# Fitting a minibinder to a phospholipase D-like domain

How does a small helical protein cover a surface where aromatic rings sit among charged and polar groups? It must shield the rings from water while compensating any polar group that loses its water along the way. That is the problem posed by our target, a phospholipase D-like domain-containing protein from Pasteurellaceae.

Target sequence, possibly a single domain: MYKFAIFLRKDAQPNFFRNIILSTLNNSYFDKYVLCSAFFQENKFSTSSEIISALNSTRTVNIDIYGLYRGTWNKQFNQFCSNLKNYYQNSSCSTNFYKFKPNSHAKIFIARKQNLPLISIIGSSNLSAGAFADRTSKERWNQECDVVIWDDSDSSSKKIIENMLENIPSELKSFIYISNYDQTYIASDISCLDKINELENLMKNNADIYPV

Starting minibinder, 71 residues: VSPKLEKLLDQEHKAAAKTLDNSDSSKSTVNRLADETVAAADKVLEQARKDGDYYIILMTLDAKVLIQANR

Predicted complex (target, then binder):
């Protein structure tokens, strides 16, 4: 059964967006990842370095990257894509790069095993230092709101999310809402799994292959 | 995207790239470059509002947040 949690980032730490993504990328159980963002920062803070450190090149895995069409940050996206391609070429890790057609501003993470979408994050957070970096309260950081969705019947996915939830300081618990996904209210014949699959298909249909 | 808006976007893009390329410079240098980028972004926003280009408005506001986080 799918569950979701809404996180409001009230403090610099904990950064659940970062912690869930990196823990999931580091887990060899998953065989496909999707990363969609408006920005992929590549300067003093390097998003590609974070991914490379978490995702071992010996894994048999596919990673799909979606960036924005006509964004003001093409240089950063180009560098991010080049860094990933160069690192994973000639490895068992396959990278695919896409650029959205106009009208997309989504920030999406999806992790799959054998086509099952097991952990997803949708929200305001870009793959940029303000949202993704491990920053202290004395550094600049972004308030963000993100929803994580997971298959709670999958033991690997459940363990990742439970480890994050068990480490929440008690004073921050009021900023986290957890519930079951109730498909009977919004669409009686449409599962959370089907909605996540539709989302990824819509992303792919609204994007062009980005040659790197 | 109109020719006028496209020119303003190019100017913002160059300013943002310069700010991020100099992220290891002195705090005063980074702040000056960030100020220039925010000013360029505000010109994009002004023109995008006139054009009714809501996609560019959203993108440019998001870019301003990113630049501020990198000061």
């Amino acid at each position: 059964m799918y569950k979701f949690a809404i996180f409001l980032r009230k403090d610099a730490q904990p950064n659940f967006f970062r912690n869930i993504i990196l823990s999931t990328l580091n887990n060899s159980y998953f065989d496909k990842y999707v990363l969609c963002s408006a920005f992929f920062q590549e300067n003093k803070f390097s998003t590609s370095s974070e991914i490379i450190s978490a995702l071992n090149s010996t894994r048999t895995v596919n990673i799909d990257i979606y960036g924005l069409y006509r964004g003001t940050w093409n240089k950063q996206f180009n560098q991010f894509c080049s860094n990933l391609k160069n690192y994973y070429q000639n490895s068992s890790c396959s990278t695919n790069f896409y650029k959205f057609k106009p009208n997309s501003h989504a920030k999406i993470f999806i992790a799959r095993k054998q086509n099952l979408p097991l952990i997803s994050i949708i929200g305001s957070s870009n793959l940029s230092a303000g949202a993704f970096a491990d920053r202290t309260s004395k550094e600049r950081w972004n308030q963000e709101c993100d929803v994580v969705i997971w298959d709670d019947s999958d033991s690997s996915s459940k363990k990742i999310i439970e480890n994050m939830l068990e480490n929440i300081p008690s004073e921050l618990k009021s900023f986290i809402y957890i519930s079951n996904y109730d498909q009977t209210y919004i669409a009686s014949d449409i599962s959370c799994l089907d909605k996540i699959n539709e989302l990824e298909n819509l992303m792919k249909n609204n994007a062009d292959i980005y040659p790197v | 995207v109109s020719p006028k808006l496209e020119k303003l976007l190019d100017q913002e893009h160059k300013a943002a790239a310069k700010t991020l390329d100099n992220s290891d410079s002195s705090k005063s240098t980074v702040n000056r470059l960030a100020d220039e980028t925010v000013a360029a972004a505000d010109k994009v926003l002004e023109q995008a509002r006139k054009d009714g280009d809501y996609y560019i408005i959203l993108m440019t506001l998001d870019a301003k947040v990113l630049i501020q986080a990198n000061r």

Every structure and binding effect here is a model's prediction, plausible perhaps, but never measured. Each mutant is compared with the template, the best design up to that point.

## 1. Position 20

What does p.Leu20Trp do in the binder's first helix? Predicted affinity decreases sharply. Leu20 rests against target Asn43, Trp73 and Gln76, and its backbone hydrogen-bonds to Asn43. With tryptophan, the binder cannot be placed reliably, perhaps because the indole is too large for this space. The starting design remains the template.

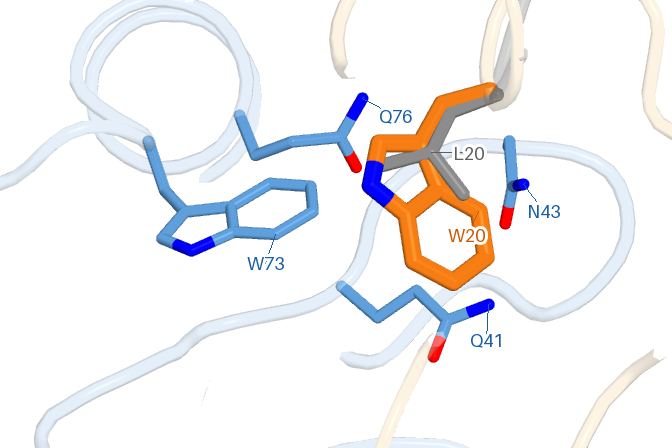
Substitution p.Leu20Trp is overlaid on the template's pose, with the old side chain gray, the new one orange and target Asn43, Trp73 and Gln76 blue. Here and below, any dashes link polar atoms that lie close in one sampled model; the description keeps to bonds found in a majority of the models.

## 2. Position 66

How does p.Leu66His fare in helix 3? This mutant is expected to be a much weaker binder. Leu66 lies against target Phe39, Trp73 and Ser128, whereas histidine yields no trustworthy complex. Its rigid, polar ring may fit poorly among these neighbours. The template is unchanged.

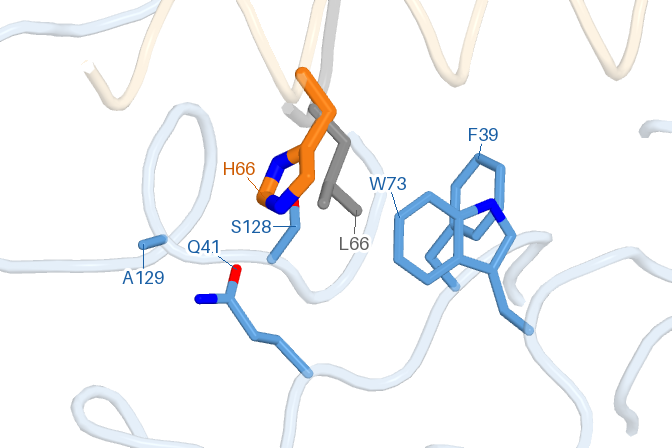
Substitution p.Leu66His is overlaid on the template's pose near target Phe39, Trp73 and Ser128.

## 3. Position 65

What if p.Val65Arg puts a positive charge next door? Predicted affinity increases. Val65 only grazes target Asn142, but arginine forms a salt bridge with target Glu144 and hydrogen-bonds to the backbone of target Ser124. Its length and charge probably recruit partners unavailable to valine. This mutant becomes the template.

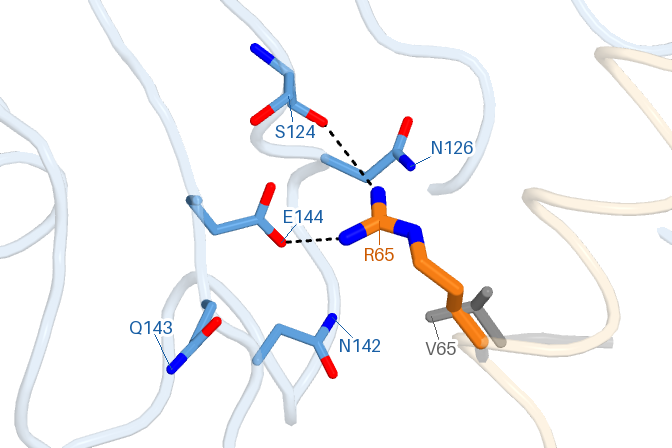
Substitution p.Val65Arg appears with target Ser124, Asn142 and Glu144.

## 4. Position 58

What happens when p.Leu58Gly removes a side chain from helix 3? The substitution is expected to help greatly, and it joins the template. Leucine and glycine both merely brush target His105, so local contacts do not explain the gain. Elsewhere, binder Asn70 gains a hydrogen bond to target Asn43, while binder Arg65 loses its bond to target Ser124. The helix may settle differently.

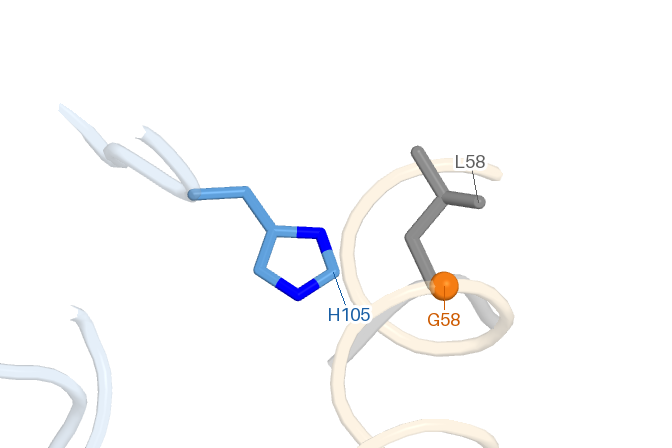
Substitution p.Leu58Gly is shown beside target His105.

## 5. Position 66

Would an aromatic ring, through p.Leu66Phe, suit the target's own rings? It is expected to hurt, and the template stands. Phenylalanine keeps leucine's neighbours and adds target Gln41, but binder Ser23 and Asn70 lose their hydrogen bonds to target Lys44 and Asn43, respectively. Accommodating the ring may disturb the fit elsewhere.

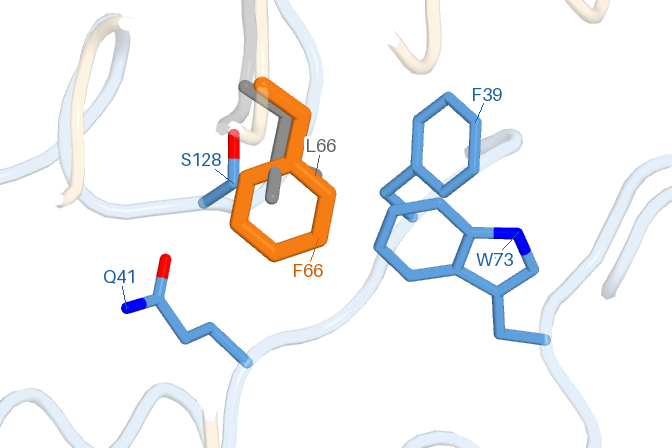
Target Phe39, Gln41, Trp73 and Ser128 are drawn around p.Leu66Phe.

## 6. Position 63

How does helix 3 respond to p.Ala63His? Predicted affinity decreases steeply. The methyl group of Ala63 sits against target Phe39 and Trp73, and with histidine no dependable binding arrangement emerges. There is probably too little room for another ring, and alanine stays.

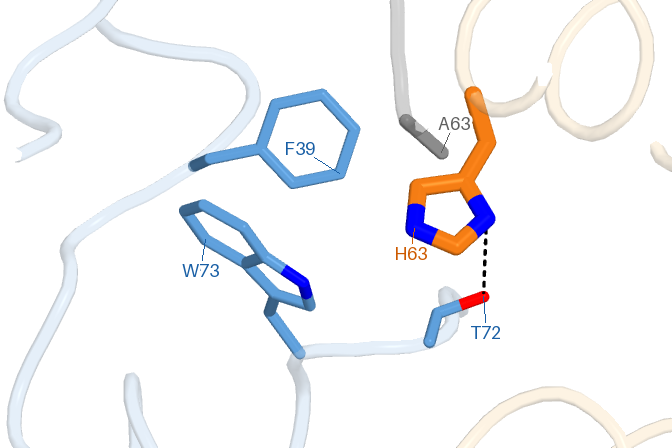
Substitution p.Ala63His appears with target Phe39, Thr72 and Trp73.

## 7. Position 21

What comes of trading charge for a ring in helix 1, with p.Asp21Tyr? We expect a far weaker binder, so aspartate is retained. Asp21 forms a salt bridge with target Lys75, which tyrosine scarcely contacts. Losing that pairing is the likely cost, though the bridge from binder Glu6 to target Arg70 also disappears.

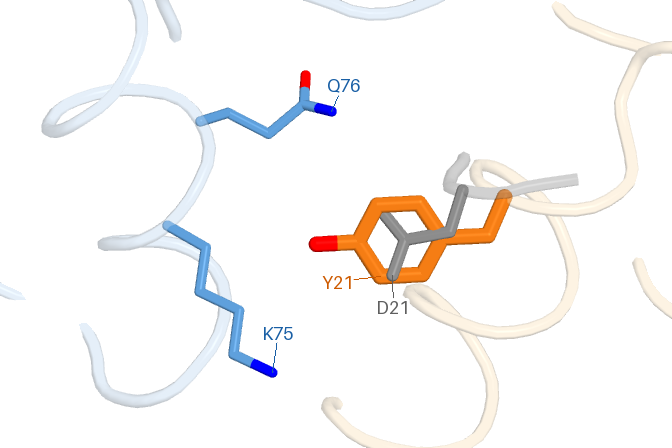
Substitution p.Asp21Tyr is shown near target Lys75 and Gln76.

## 8. Position 13

Does the same helix benefit from p.His13Val? No, it is expected to hurt badly. His13 lies along the target loop from Arg70 to Trp73, with its backbone hydrogen-bonded to target Thr72. The valine mutant has no convincing placement, suggesting that a short, branched side chain cannot cover this loop. Histidine remains.

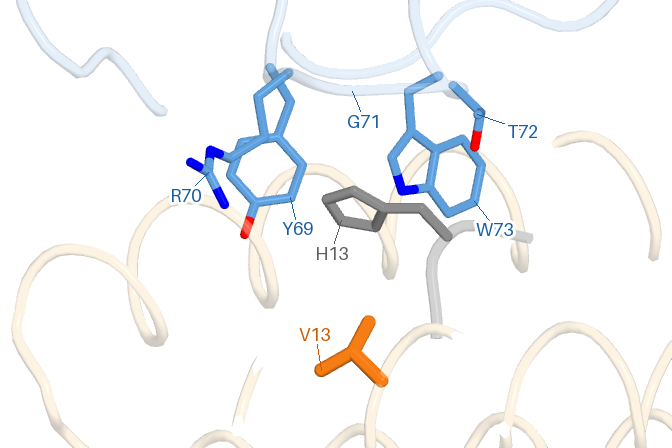
Substitution p.His13Val is overlaid on the template's pose beside target Tyr69 through Trp73.

## 9. Position 59

What does a larger hydrophobic group, p.Met59Trp, bring to helix 3? Predicted affinity decreases, and methionine is kept. In the template, Met59 touches target Ala38, Phe39, Tyr69 and His105. Tryptophan exchanges Ala38 and Tyr69 for target Arg70 and Trp73. A flexible chain may follow this surface better than a flat indole.

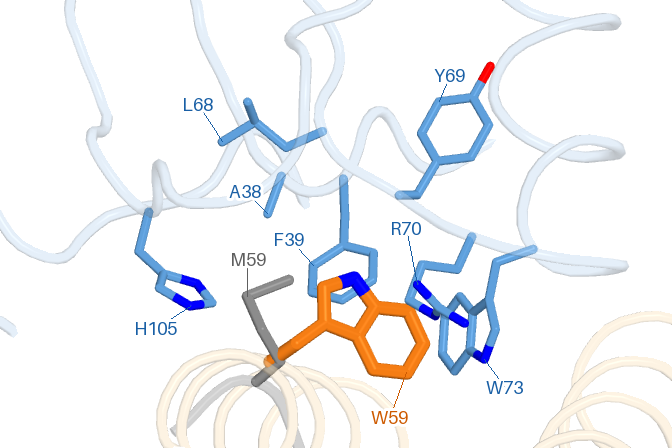
Substitution p.Met59Trp appears among target Ala38, Phe39, Tyr69, Arg70, Trp73 and His105.

## 10. Position 65

Does the kind of positive charge matter, as in p.Arg65Lys? The lysine mutant is expected to be a much weaker binder, so arginine stays. Both residues pair with target Glu144, so that bridge cannot explain the difference. Farther away, binder Glu6, Leu20 and Ser23 lose polar links to the target, hinting that arginine's broad guanidinium group helps position the whole binder.

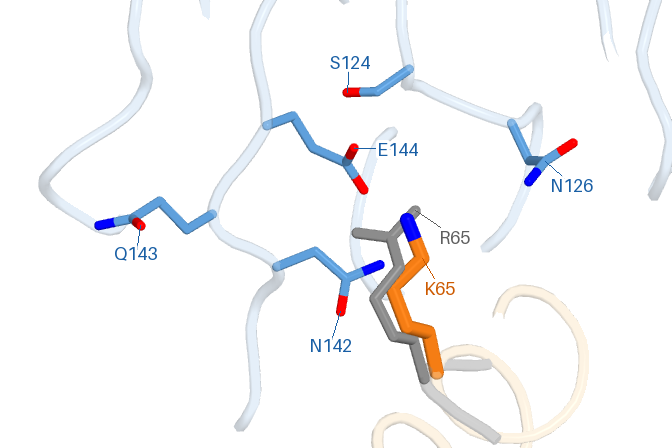
Target Ser124, Asn126 and Glu144 are drawn beside p.Arg65Lys.

## 11. Position 23

What about p.Ser23Asp, in the loop after helix 1? A large decrease in predicted affinity follows. Ser23 hydrogen-bonds to the backbone of target Lys44, while the mutant's position on the target is uncertain. A hydroxyl can donate a hydrogen bond and a carboxylate cannot, which may be the reason. The template keeps serine.

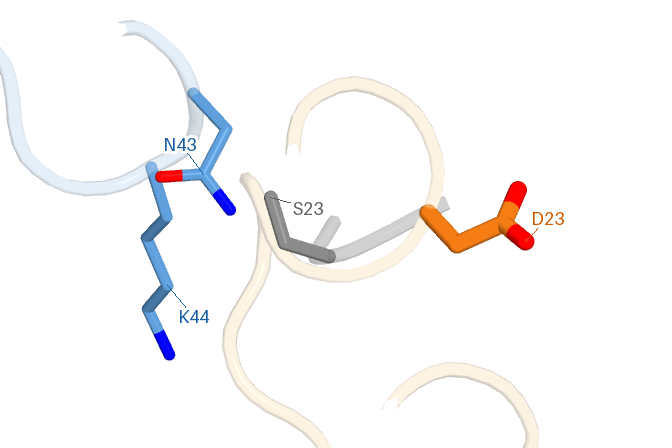
Substitution p.Ser23Asp is overlaid on the template's pose near target Asn43 and Lys44.

## 12. Position 62

How does the interface take p.Asp62Trp in helix 3? The substitution is expected to hurt severely and is set aside. Asp62 contacts target Phe39, hydrogen-bonds to target His105 and Asn126, and pairs with target Lys107. Tryptophan gives no credible complex, presumably because a bulky, neutral ring cannot serve this polar network.

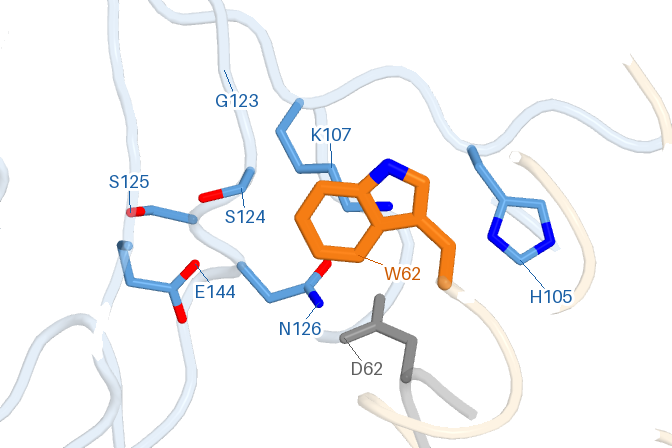
Substitution p.Asp62Trp is shown with target His105, Lys107 and Asn126.

## 13. Position 6

What follows from p.Glu6Leu, early in helix 1? Predicted affinity decreases markedly. Glu6 forms a salt bridge with target Arg70, whereas leucine finds no lasting partner. Leucine generally suits a helix, so the missing charge is the likelier cause. Glutamate is retained.

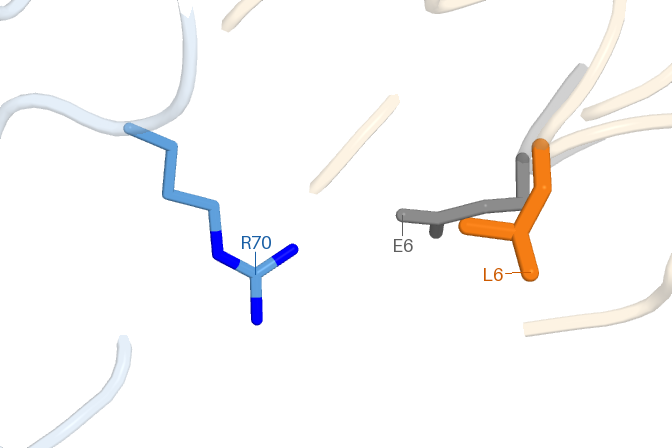
Substitution p.Glu6Leu appears beside target Arg70.

## 14. Position 14

And p.Lys14Tyr, farther along that helix? This mutant is expected to be a far weaker binder, and lysine stays. Either residue only skims target Thr72, and elsewhere the mutant adds packing without losing any. The contacts leave this result unexplained.

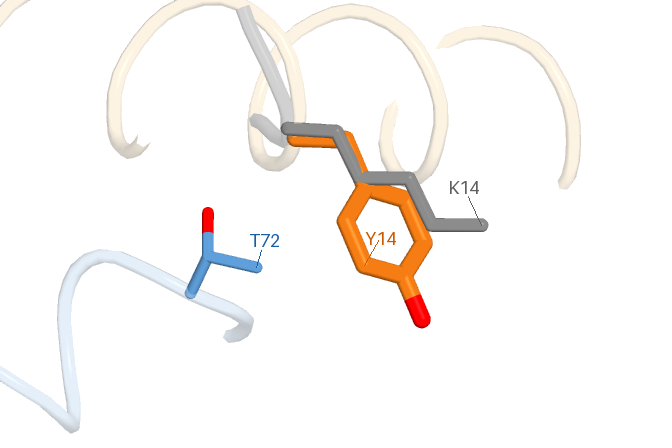
Substitution p.Lys14Tyr is drawn near target Thr72.

## 15. Position 66

What does a negative charge do in helix 3, with p.Leu66Glu? It is expected to help, and the substitution is carried forward. Like leucine, glutamate touches target Phe39 and Trp73, but it also hydrogen-bonds to target Asn126, Ser128 and Asn142. These bonds apparently outweigh the nearby negative charge of target Glu144 and the loss of Trp73 packing by binder Ala16 and Ala63. A slender, flexible chain may fit where the histidine and phenylalanine rings struggle.

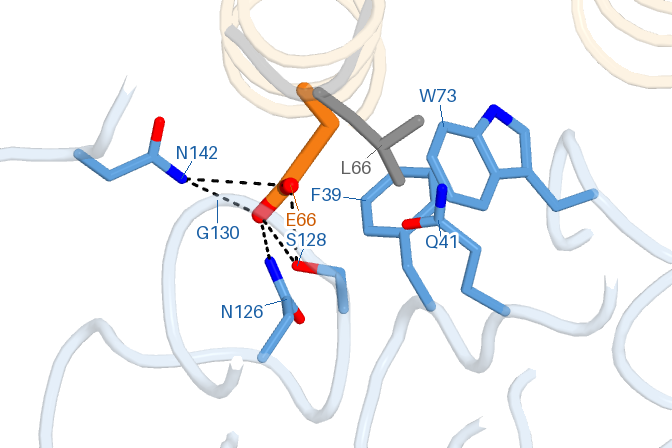
Substitution p.Leu66Glu appears with target Phe39, Trp73, Asn126, Ser128 and Asn142.

## What does this target want?

The best design combines p.Leu58Gly, p.Val65Arg and p.Leu66Glu, and is expected to be a much stronger binder than the start.

Its sequence: VSPKLEKLLDQEHKAAAKTLDNSDSSKSTVNRLADETVAAADKVLEQARKDGDYYIIGMTLDAKREIQANR

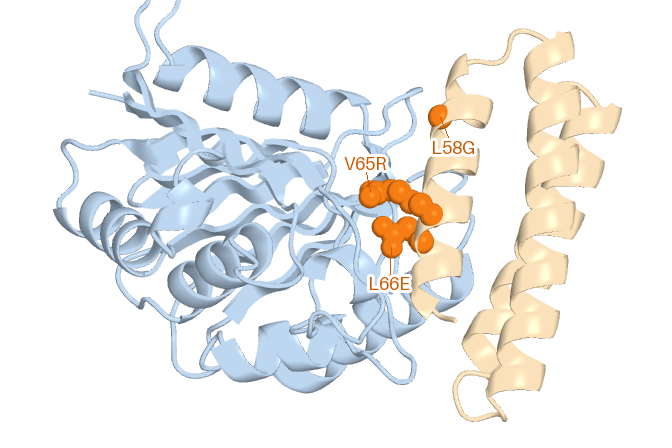
The whole complex shows the target in pale blue, the binder in pale orange and the substituted residues as orange spheres.

On binder helix 3, the predictions favor a charged cluster: Asp62 for target His105, Lys107 and Asn126; Arg65, rather than lysine or valine, for target Glu144; and Glu66 for the target's polar groups beside Phe39 and Trp73. Around it they prefer modest bulk, with flexible Met59, small Ala63 and, for less evident reasons, Gly58.

On helix 1 and its following loop, they favor acidic Glu6 and Asp21 opposite target Arg70 and Lys75, His13 against target Thr72, Leu20 against target Trp73 and Gln76, and small, neutral Ser23 beside target Lys44.

They disfavor removing the paired charges or adding rings. Although the site offers aromatic partners, every aromatic substitution tried here decreases predicted affinity.